# Side-chain replacements in a minibinder against a Crp/Fnr family regulator

Target, a Crp/Fnr family transcriptional regulator from Pseudomonadota: MAHEENKAFLRRVPLLSSLNEQQLETLAAGSTRRNFPKGRTIVSEGEPSQSLYILLSGRAKVQRSDSEGKEVILAVLGSGDFFGEMSLIDEAPRSASVITLESCDFMSINKDAFRAMLLQSAEMCMAVMRGMVRRLREADRKIETLALLDVYGRVARVLLDFSEVVNGERIVKNKLPRQEIAKMIGASREMVSRVMKGLEIDGYIVPMPEGRLMLREKISAYIS

Starting binder, 64 residues: SELERRARRLRRFIKRLIRKFREIEGEDLSFDDSDSDSGSEILELFFELMAALQISQSFIAENQ

The predicted pose of the binder on its target:
């Protein structure tokens, strides 16, 4: 039956894994399953919604228009993701459109019904949030790593651009303060300092007298 | 770089939300008639955490 199928789908949503059978029943009763083909707008930028959505299958993009009318993709959603109002704090977009990238199944849940369900058990709400915080800590570490690798490539490019070959060795003859490198690549001085130390420890750059640097050939791997 | 700047903003947002959660985690929470404003505050944090997860996962997938 449609209600039982809705429950089965909700049971597979990771963020809902701590809900008991009664909570799933209540949520399923207040939800409607929909299918949209590729290229359909589920949520329009600037239009408020009375519903939360859970993407059950397929992929969708979150985008908004910039001041020139160009589309900027903010996120790509997959199975198990919630969406609706993308209300974000500070420097994140305040609203955005959600558009299918392929055929999608999703579930529409009334916002007030969802609130009422969560308010029935503070302990369950806290348990779900605790799981989200754990996953956010994991994401934070990965985001840091990606930013670090990006800065490695940009620093390597600057060092190579300021280098020349002298007697078969690639040398940066001019001292480049870390603050100047940071300005050139648009990164923090702290990140540049961390990257420079890492390059030295791993043998990609070798300090020479008078503030010069010798660049080992393997540094090119960071910019290909 | 734009990636490093976006990463910094996203990480600050994440850390602020985790701090908000830790502040609430030690409180005696009741959703009865005692304080409906506390329930709304918790639900706002719930949705903020959910949005942060979605944006973080997309950031990671895009730049991995």
């Amino acid at each position: 039956m449609a209600h039982e199928e809705n429950k089965a789908f909700l049971r597979r949503v990771p963020l809902l894994s701590s809900l008991n059978e009664q909570q799933l029943e209540t949520l399923a009763a207040g939800s409607t399953r929909r299918n949209f083909p590729k290229g359909r707008t589920i949520v329009s930028e600037g239009e408020p919604s009375q519903s939360l959505y859970i993407l059950l299958s397929g992929r969708a993009k979150v985008q908004r228009s910039d001041s020139e009318g160009k589309e900027v993709i903010l996120a790509v959603l997959g199975s198990g993701d919630f969406f609706g109002e993308m209300s974000l704090i500070d420097e994140a977009p305040r609203s955005a459109s959600v558009i299918t990238l392929e055929s999608c199944d999703f579930m529409s849940i009334n916002k007030d019904a969802f609130r009422a369900m969560l308010l029935q058990s503070a302990e369950m709400c806290m348990a779900v949030m605790r799981g989200m915080v754990r996953r956010l800590r994991e994401a934070d570490r990965k985001i840091e790593t990606l930013a670090l690798l990006d800065v490695y490539g940009r620093v390597a490019r600057v060092l190579l651009d300021f280098s020349e070959v002298v007697n078969g060795e690639r040398i940066v003859k001019n001292k480049l303060p870390r603050q100047e490198i940071a300005k050139m690549i648009g990164a923090s001085r702290e990140m540049v300092s961390r990257v420079m130390k890492g390059l030295e420890i791993d043998g990609y750059i070798v300090p020479m007298p008078e503030g010069r640097l010798m660049l080992r050939e393997k540094i090119s791997a960071y910019i290909s | 770089s734009e990636l490093e700047r976006r990463a910094r903003r996203l990480r600050r947002f994440i850390k602020r939300l985790i701090r908000k959660f830790r502040e609430i985690e030690g409180e005696d929470l009741s959703f009865d008639d005692s304080d409906s404003d506390s329930g709304s505050e918790i639900l706002e944090l719930f949705f903020e955490l959910m949005a942060a997860l979605q944006i973080s996962q997309s950031f990671i997938a895009e730049n991995q």

The site centered on a helical stretch of the target, where hydrophobic Met126, Met129, Met132, Val133, Leu136 and Ile143 lay among charged Arg130, Arg137, Asp140 and Glu144. The binder covered it with two helices joined by a loop, the second helix also reaching the target's neighboring strands. All structures and binding effects here were model predictions, and experiments might show otherwise.

## Tryptophan in place of Phe59

Phe59, in the binder's second helix, rested on the target's Ile143. With tryptophan there, binding was expected to stay level with the running best, still the starting design. The larger ring also reached target Leu146, to no apparent benefit, and was not kept.

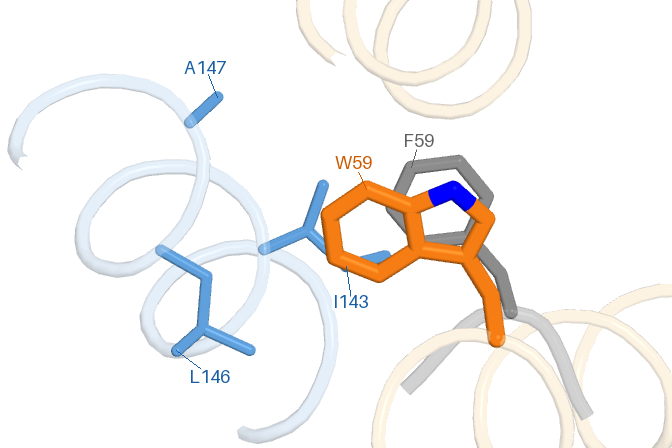
Phe59 (gray) and its tryptophan replacement (orange), with target Ile143, Leu146 and Ala147 (blue). The close-ups each come from a single predicted structure, whose polar contacts are dashed; the discussion ignores those that don't recur across predictions.

## Methionine in place of Phe46

Phe46, also in the second helix, lay against target Phe114, Leu118, Val128, Met129 and Met132. Methionine tightened the predicted hold, and this mutant became the running best.

Met46 retained only Leu118, Val128 and Met129. Elsewhere, binder Phe31 gained target Gln120, binder Leu49 gained target Leu136, and binder Ser58 hydrogen-bonded to target Arg64. A flexible hydrophobic chain may have let the helix settle better than a rigid ring did.

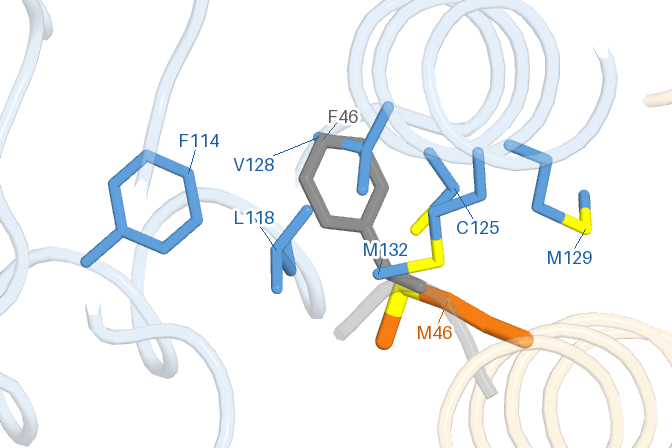
Methionine in place of Phe46, with target Phe114, Leu118, Cys125, Val128, Met129 and Met132.

## Proline in place of Leu29

Leu29, in the binder's connecting loop, grazed target Ala122. With proline, predicted affinity was maintained. Pro29 met target Met126, but neither that contact nor its stiffer backbone seemed to matter, and leucine stayed.

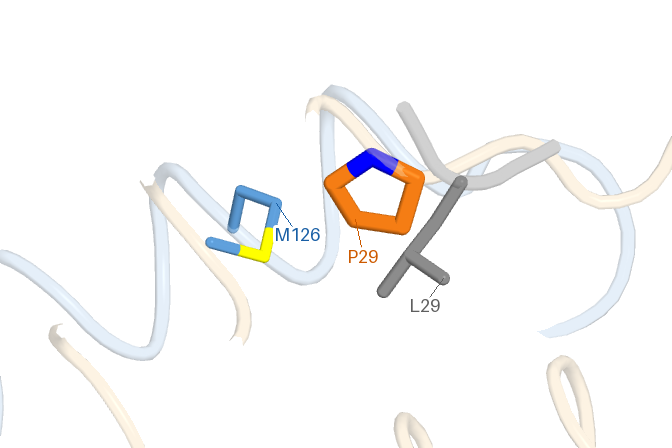
Proline in place of Leu29, with target Met126.

## Glutamate in place of Arg22

Arg22, in the binder's first helix, sat near the like charge of target Arg137. The glutamate mutant was expected to bind about as well as the running best. Glu22 formed a salt bridge with Arg137, while binder Ile14 lost target Asp140. Water may have screened the charges enough to make the pairing unimportant.

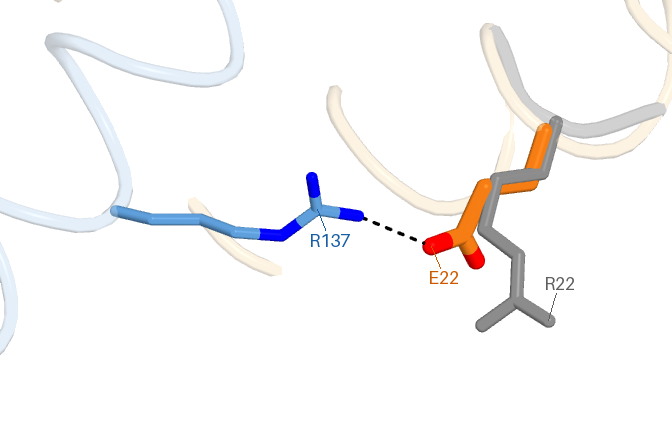
Glutamate in place of Arg22, with target Arg137.

## Tyrosine in place of Ile24

Ile24, late in the binder's first helix, leaned on target Met126. Tyrosine left the modelled hold neither tighter nor looser. The ring only skimmed Met126, and binder Leu29 moved against that residue, possibly compensating.

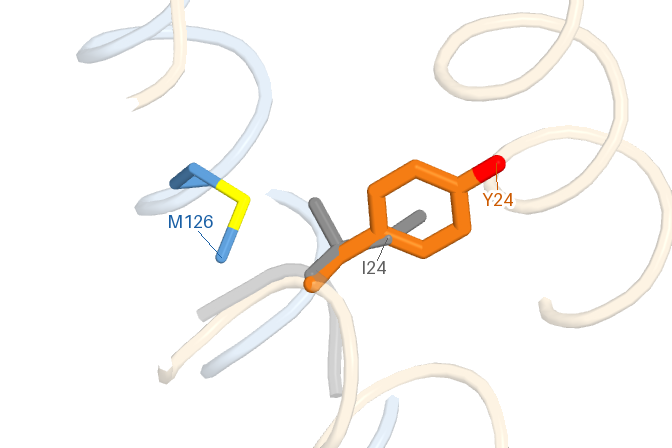
Tyrosine in place of Ile24, with target Met126.

## Alanine in place of Phe59

In the running best, binder Phe59 covered both Ile143 and Leu146 of the target. Alanine worsened predicted affinity and was dropped.

Ala59 left Ile143 and scarcely reached Leu146. The binder's N-terminal end also shifted: its Ser1 lost target Asp150, Arg154 and Ile185, while its Glu4 and Ala7 found new contacts. Since tryptophan had been tolerated, the likely cause was lost hydrophobic bulk.

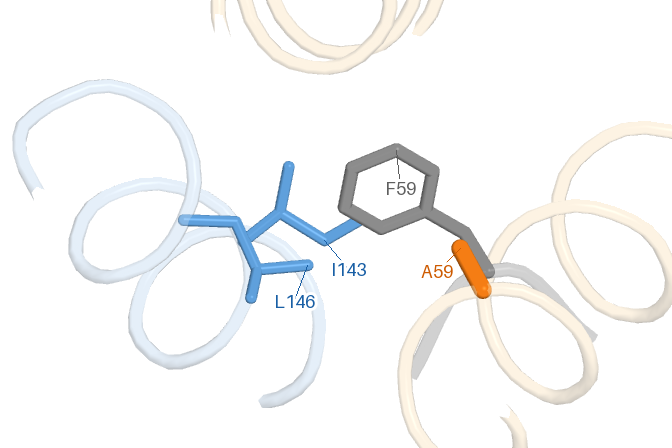
Alanine in place of Phe59, with target Ile143 and Leu146.

## Tyrosine in place of Ala7

Ala7, in the binder's first helix, just brushed target Ile143 and Ala147. With tyrosine, computed binding matched the running best. Tyr7 lay against both residues and Glu144, but binder Ser1, Leu3 and Glu4 each lost a contact, perhaps offsetting the gain.

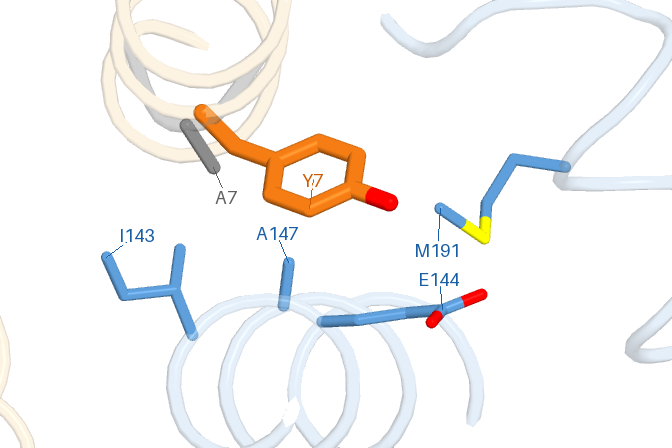
Tyrosine in place of Ala7, with target Ile143, Glu144, Ala147 and Met191.

## Glycine in place of Gln64

Gln64, the binder's last residue, touched target Val72. Glycine made no real difference to the predicted hold. Its backbone hydrogen-bonded to target Lys70 instead, suggesting that the terminal side chain was dispensable.

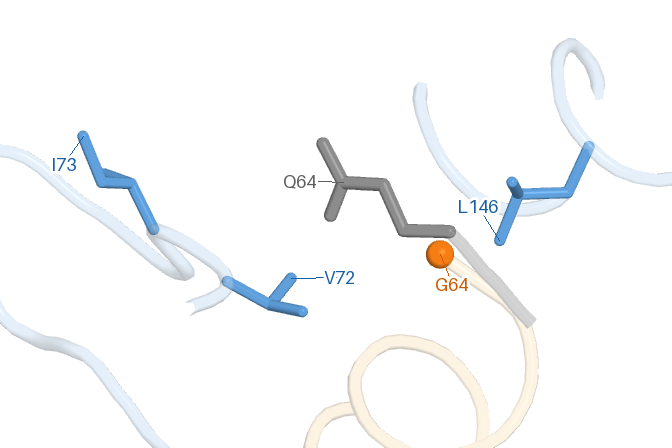
Glycine in place of Gln64, with target Val72, Ile73 and Leu146.

## Isoleucine in place of Leu3

Leu3, early in the binder's first helix, contacted target Ala147 and Asp150. Modelled affinity held steady with isoleucine. Ile3 kept only Asp150, so the Ala147 contact probably contributed little.

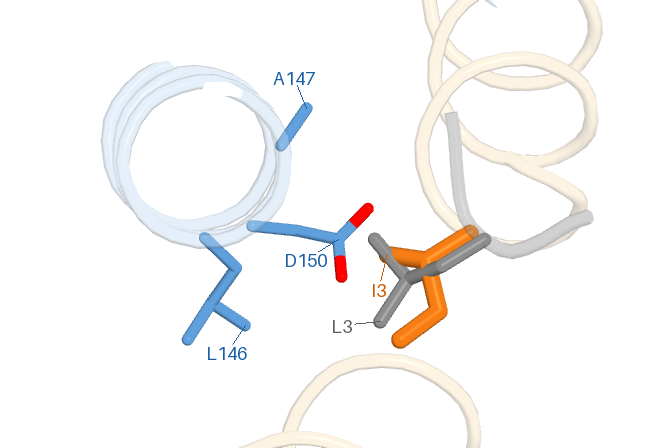
Isoleucine in place of Leu3, with target Leu146, Ala147 and Asp150.

## Leucine in place of Ala61

Ala61, near the end of the binder's second helix, sat against target Arg64. The leucine mutant was expected to bind on a par with the running best. Leu61 reached target Asp66 and Val72, and binder Met46 traded target Leu118 and Val128 for Ile89 and Met132. Extra bulk at this partly polar edge apparently added little.

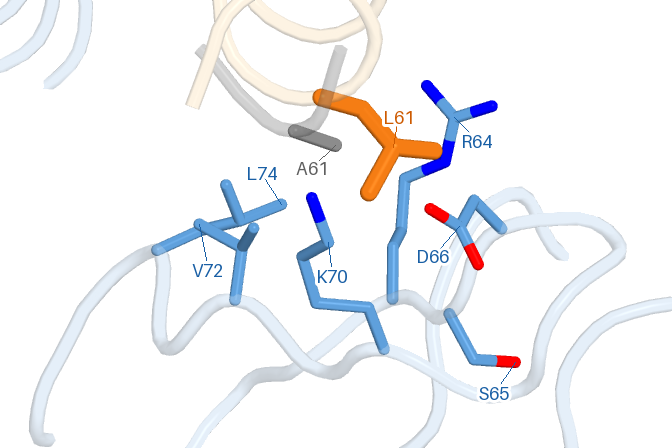
Leucine in place of Ala61, with target Arg64, Ser65, Asp66, Lys70, Val72 and Leu74.

## Arginine in place of Gln54

Gln54, midway along the binder's second helix, rested on target Met86. Arginine tightened the predicted hold and was carried forward with Met46 as the running best.

Arg54 kept Met86, formed a salt bridge with target Asp90 and hydrogen-bonded to the backbone of target Pro93. Binder Phe47 also reached Asp90, and binder Met46 shifted toward target Ile89 and Met132. That shift had brought no benefit in the Leu61 mutant, so the gain more likely came from arginine's long, positively charged side chain reaching new polar partners.

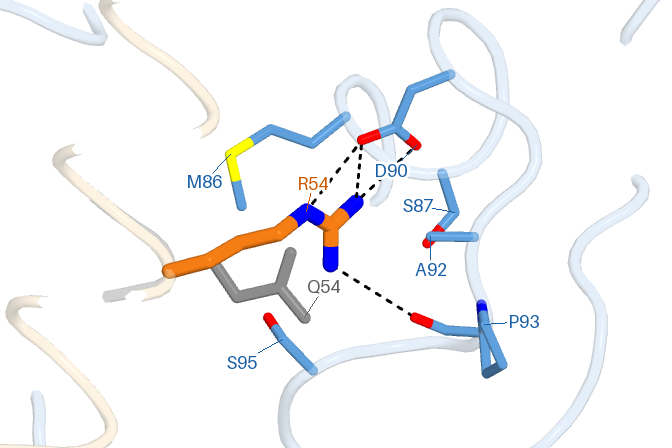
Arginine in place of Gln54, with target Met86, Ser87, Asp90, Ala92, Pro93 and Ser95.

## Asparagine in place of Ser1

Binder Ser1 hydrogen-bonded to target Asp150, touched Arg154 and made backbone hydrogen bonds with Ile185 and Gly186. With asparagine, predicted affinity was maintained. Asn1 kept only Arg154 and Gly186, which suggested that the lost bonds were worth little at a chain end.

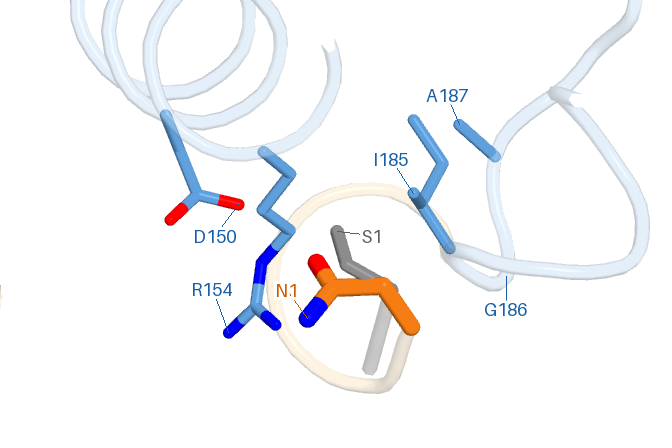
Asparagine in place of Ser1, with target Asp150, Arg154, Ile185, Gly186 and Ala187.

## Arginine in place of Glu25

Glu25, at the end of the binder's first helix, touched target Met126 and formed a salt bridge with Arg130. With the charge reversed, binding was expected to stay level with the running best. Arg25 had no lasting target contact. As at binder position 22, the charge pair seemed to matter little.

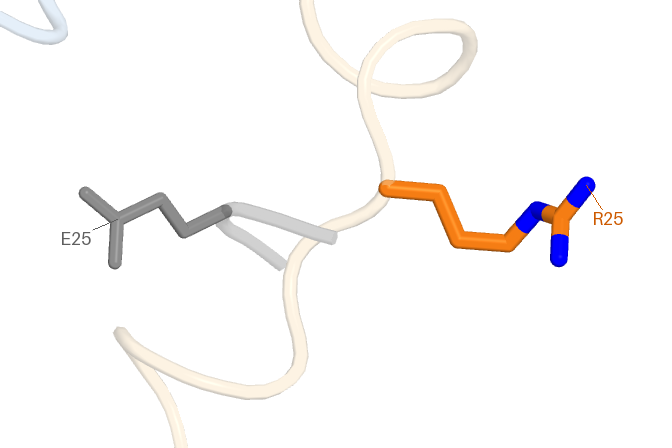
Arginine in place of Glu25, with the old binder overlaid on the new pose and no target residue near enough to draw.

## Histidine in place of Ser1

This mutant replaced the binder serine that engaged target Asp150, Arg154, Ile185 and Gly186. The modelled hold was neither tighter nor looser. His1 merely rested on Gly186, strengthening the inference that the terminal hydrogen bonds were optional.

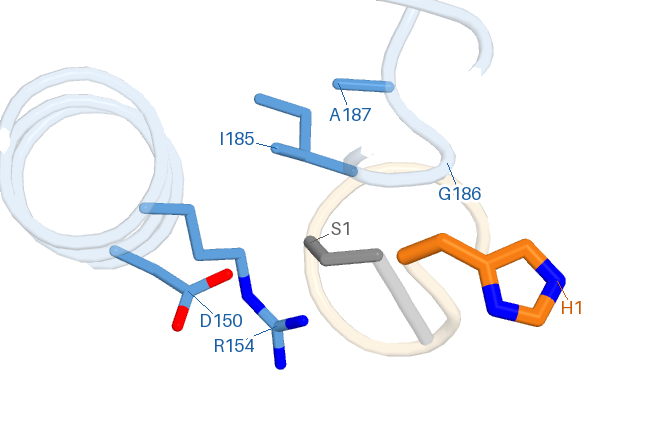
Histidine in place of Ser1, with target Asp150, Arg154, Ile185, Gly186 and Ala187.

## Glycine in place of Ala7

Binder Ala7 still made only glancing contact with target Ile143 and Ala147. Glycine left computed affinity about the same. Gly7 grazed Ile143 alone. With both glycine and tyrosine tolerated, size appeared unimportant here.

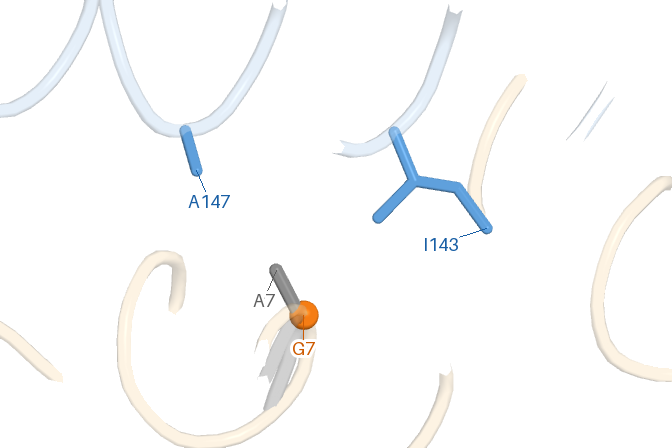
Glycine in place of Ala7, with target Ile143 and Ala147.

## Tyrosine in place of Phe59

Binder Phe59 remained on target Ile143 and Leu146. The tyrosine mutant was predicted to bind much like the running best. Tyr59 kept both contacts, though binder Arg54 lost its hydrogen bond to target Pro93. Any of the aromatic rings tried seemed to supply the bulk that alanine lacked.

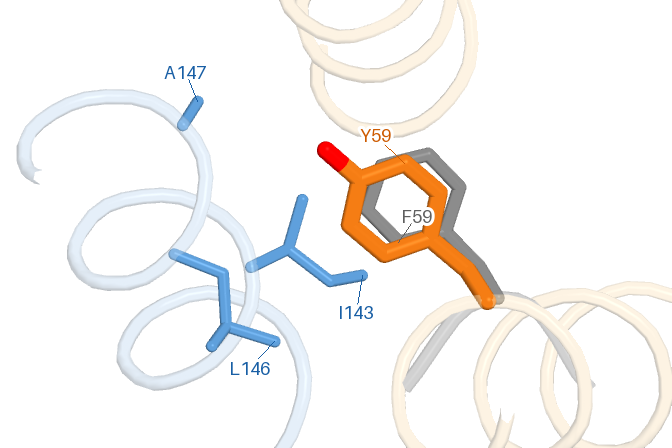
Tyrosine in place of Phe59, with target Ile143, Leu146 and Ala147.

## Valine in place of Leu29

Binder Leu29 now lightly touched target Ala122 and Met126. Valine neither tightened nor loosened the predicted hold. Val29 settled on Met126, as proline had, again pointing to a permissive loop position.

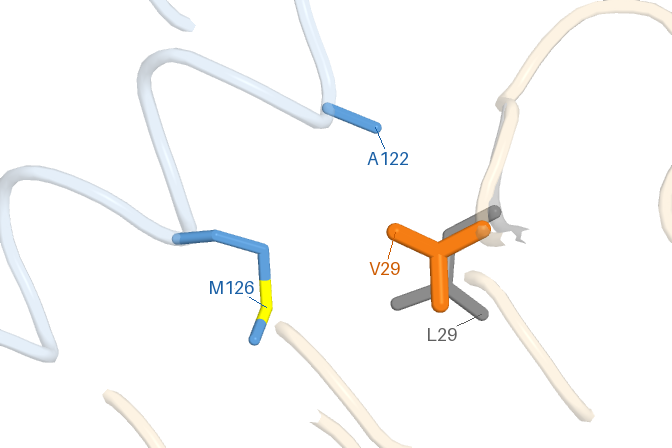
Valine in place of Leu29, with target Ala122 and Met126.

## Arginine in place of Met50

Met50, in the binder's second helix, nestled among target Met86, Ile89, Asp90 and Met132. Arginine worsened predicted affinity and was not kept.

Arg50 gained a salt bridge with Asp90 and a hydrogen bond to the Met86 backbone, but lost Met132. Binder Phe47, Arg54 and Gln57 lost their respective contacts with target Asp90, Met86 and Ser95. Placing a charge in this mostly hydrophobic spot, a helical turn from Arg54, probably cost more than the new bonds returned.

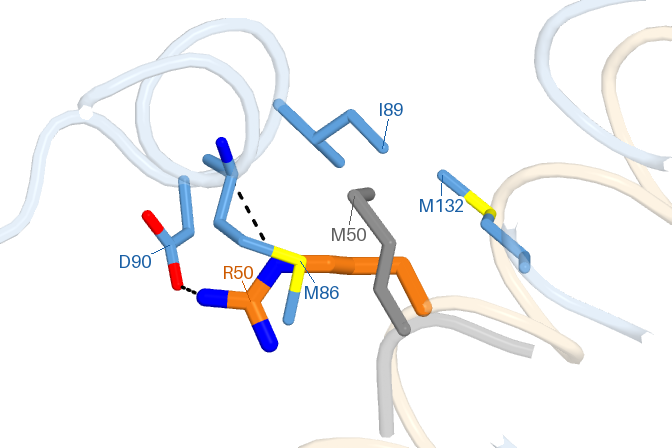
Arginine in place of Met50, with target Met86, Ile89, Asp90 and Met132.

## The final design

The best design overall carried methionine in place of Phe46 and arginine in place of Gln54. It was predicted to bind far better than the starting binder, and its interface was modelled with confidence.

Final binder: SELERRARRLRRFIKRLIRKFREIEGEDLSFDDSDSDSGSEILELMFELMAALRISQSFIAENQ

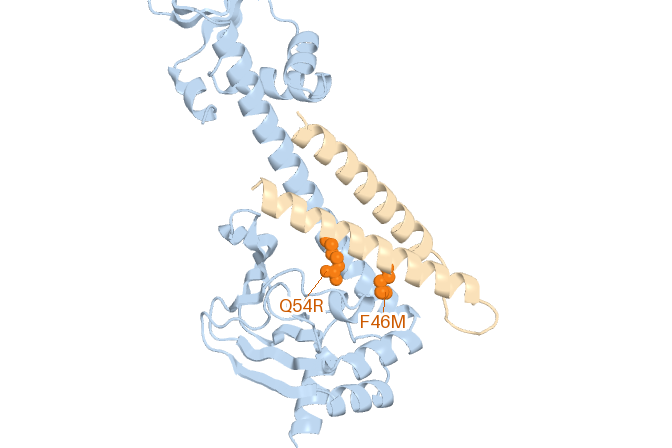
The final complex, with the target pale blue, the binder pale orange and the replaced side chains as orange spheres.

## What the target wanted from a binder

The predictions favored a hydrophobic center with polar contacts beside it. On the binder's second helix, that meant flexible methionine at 46 against target Ile89, Cys125, Met129 and Met132, methionine over arginine at 50, arginine at 54 toward target Asp90, and an aromatic ring at 59 over target Ile143 and Leu146.

Binder Ile14, Ile18, Phe21, Leu49 and Leu53 covered the target's hydrophobic stripe, and binder Arg11 paired with target Asp140 and Glu144, though none of these was varied. Replacements at binder positions 1, 3, 7, 22, 24, 25, 29, 61 and 64 made little predicted difference. The changes to avoid were shrinking 59 to alanine and putting a positive charge at 50, even with a salt bridge on offer.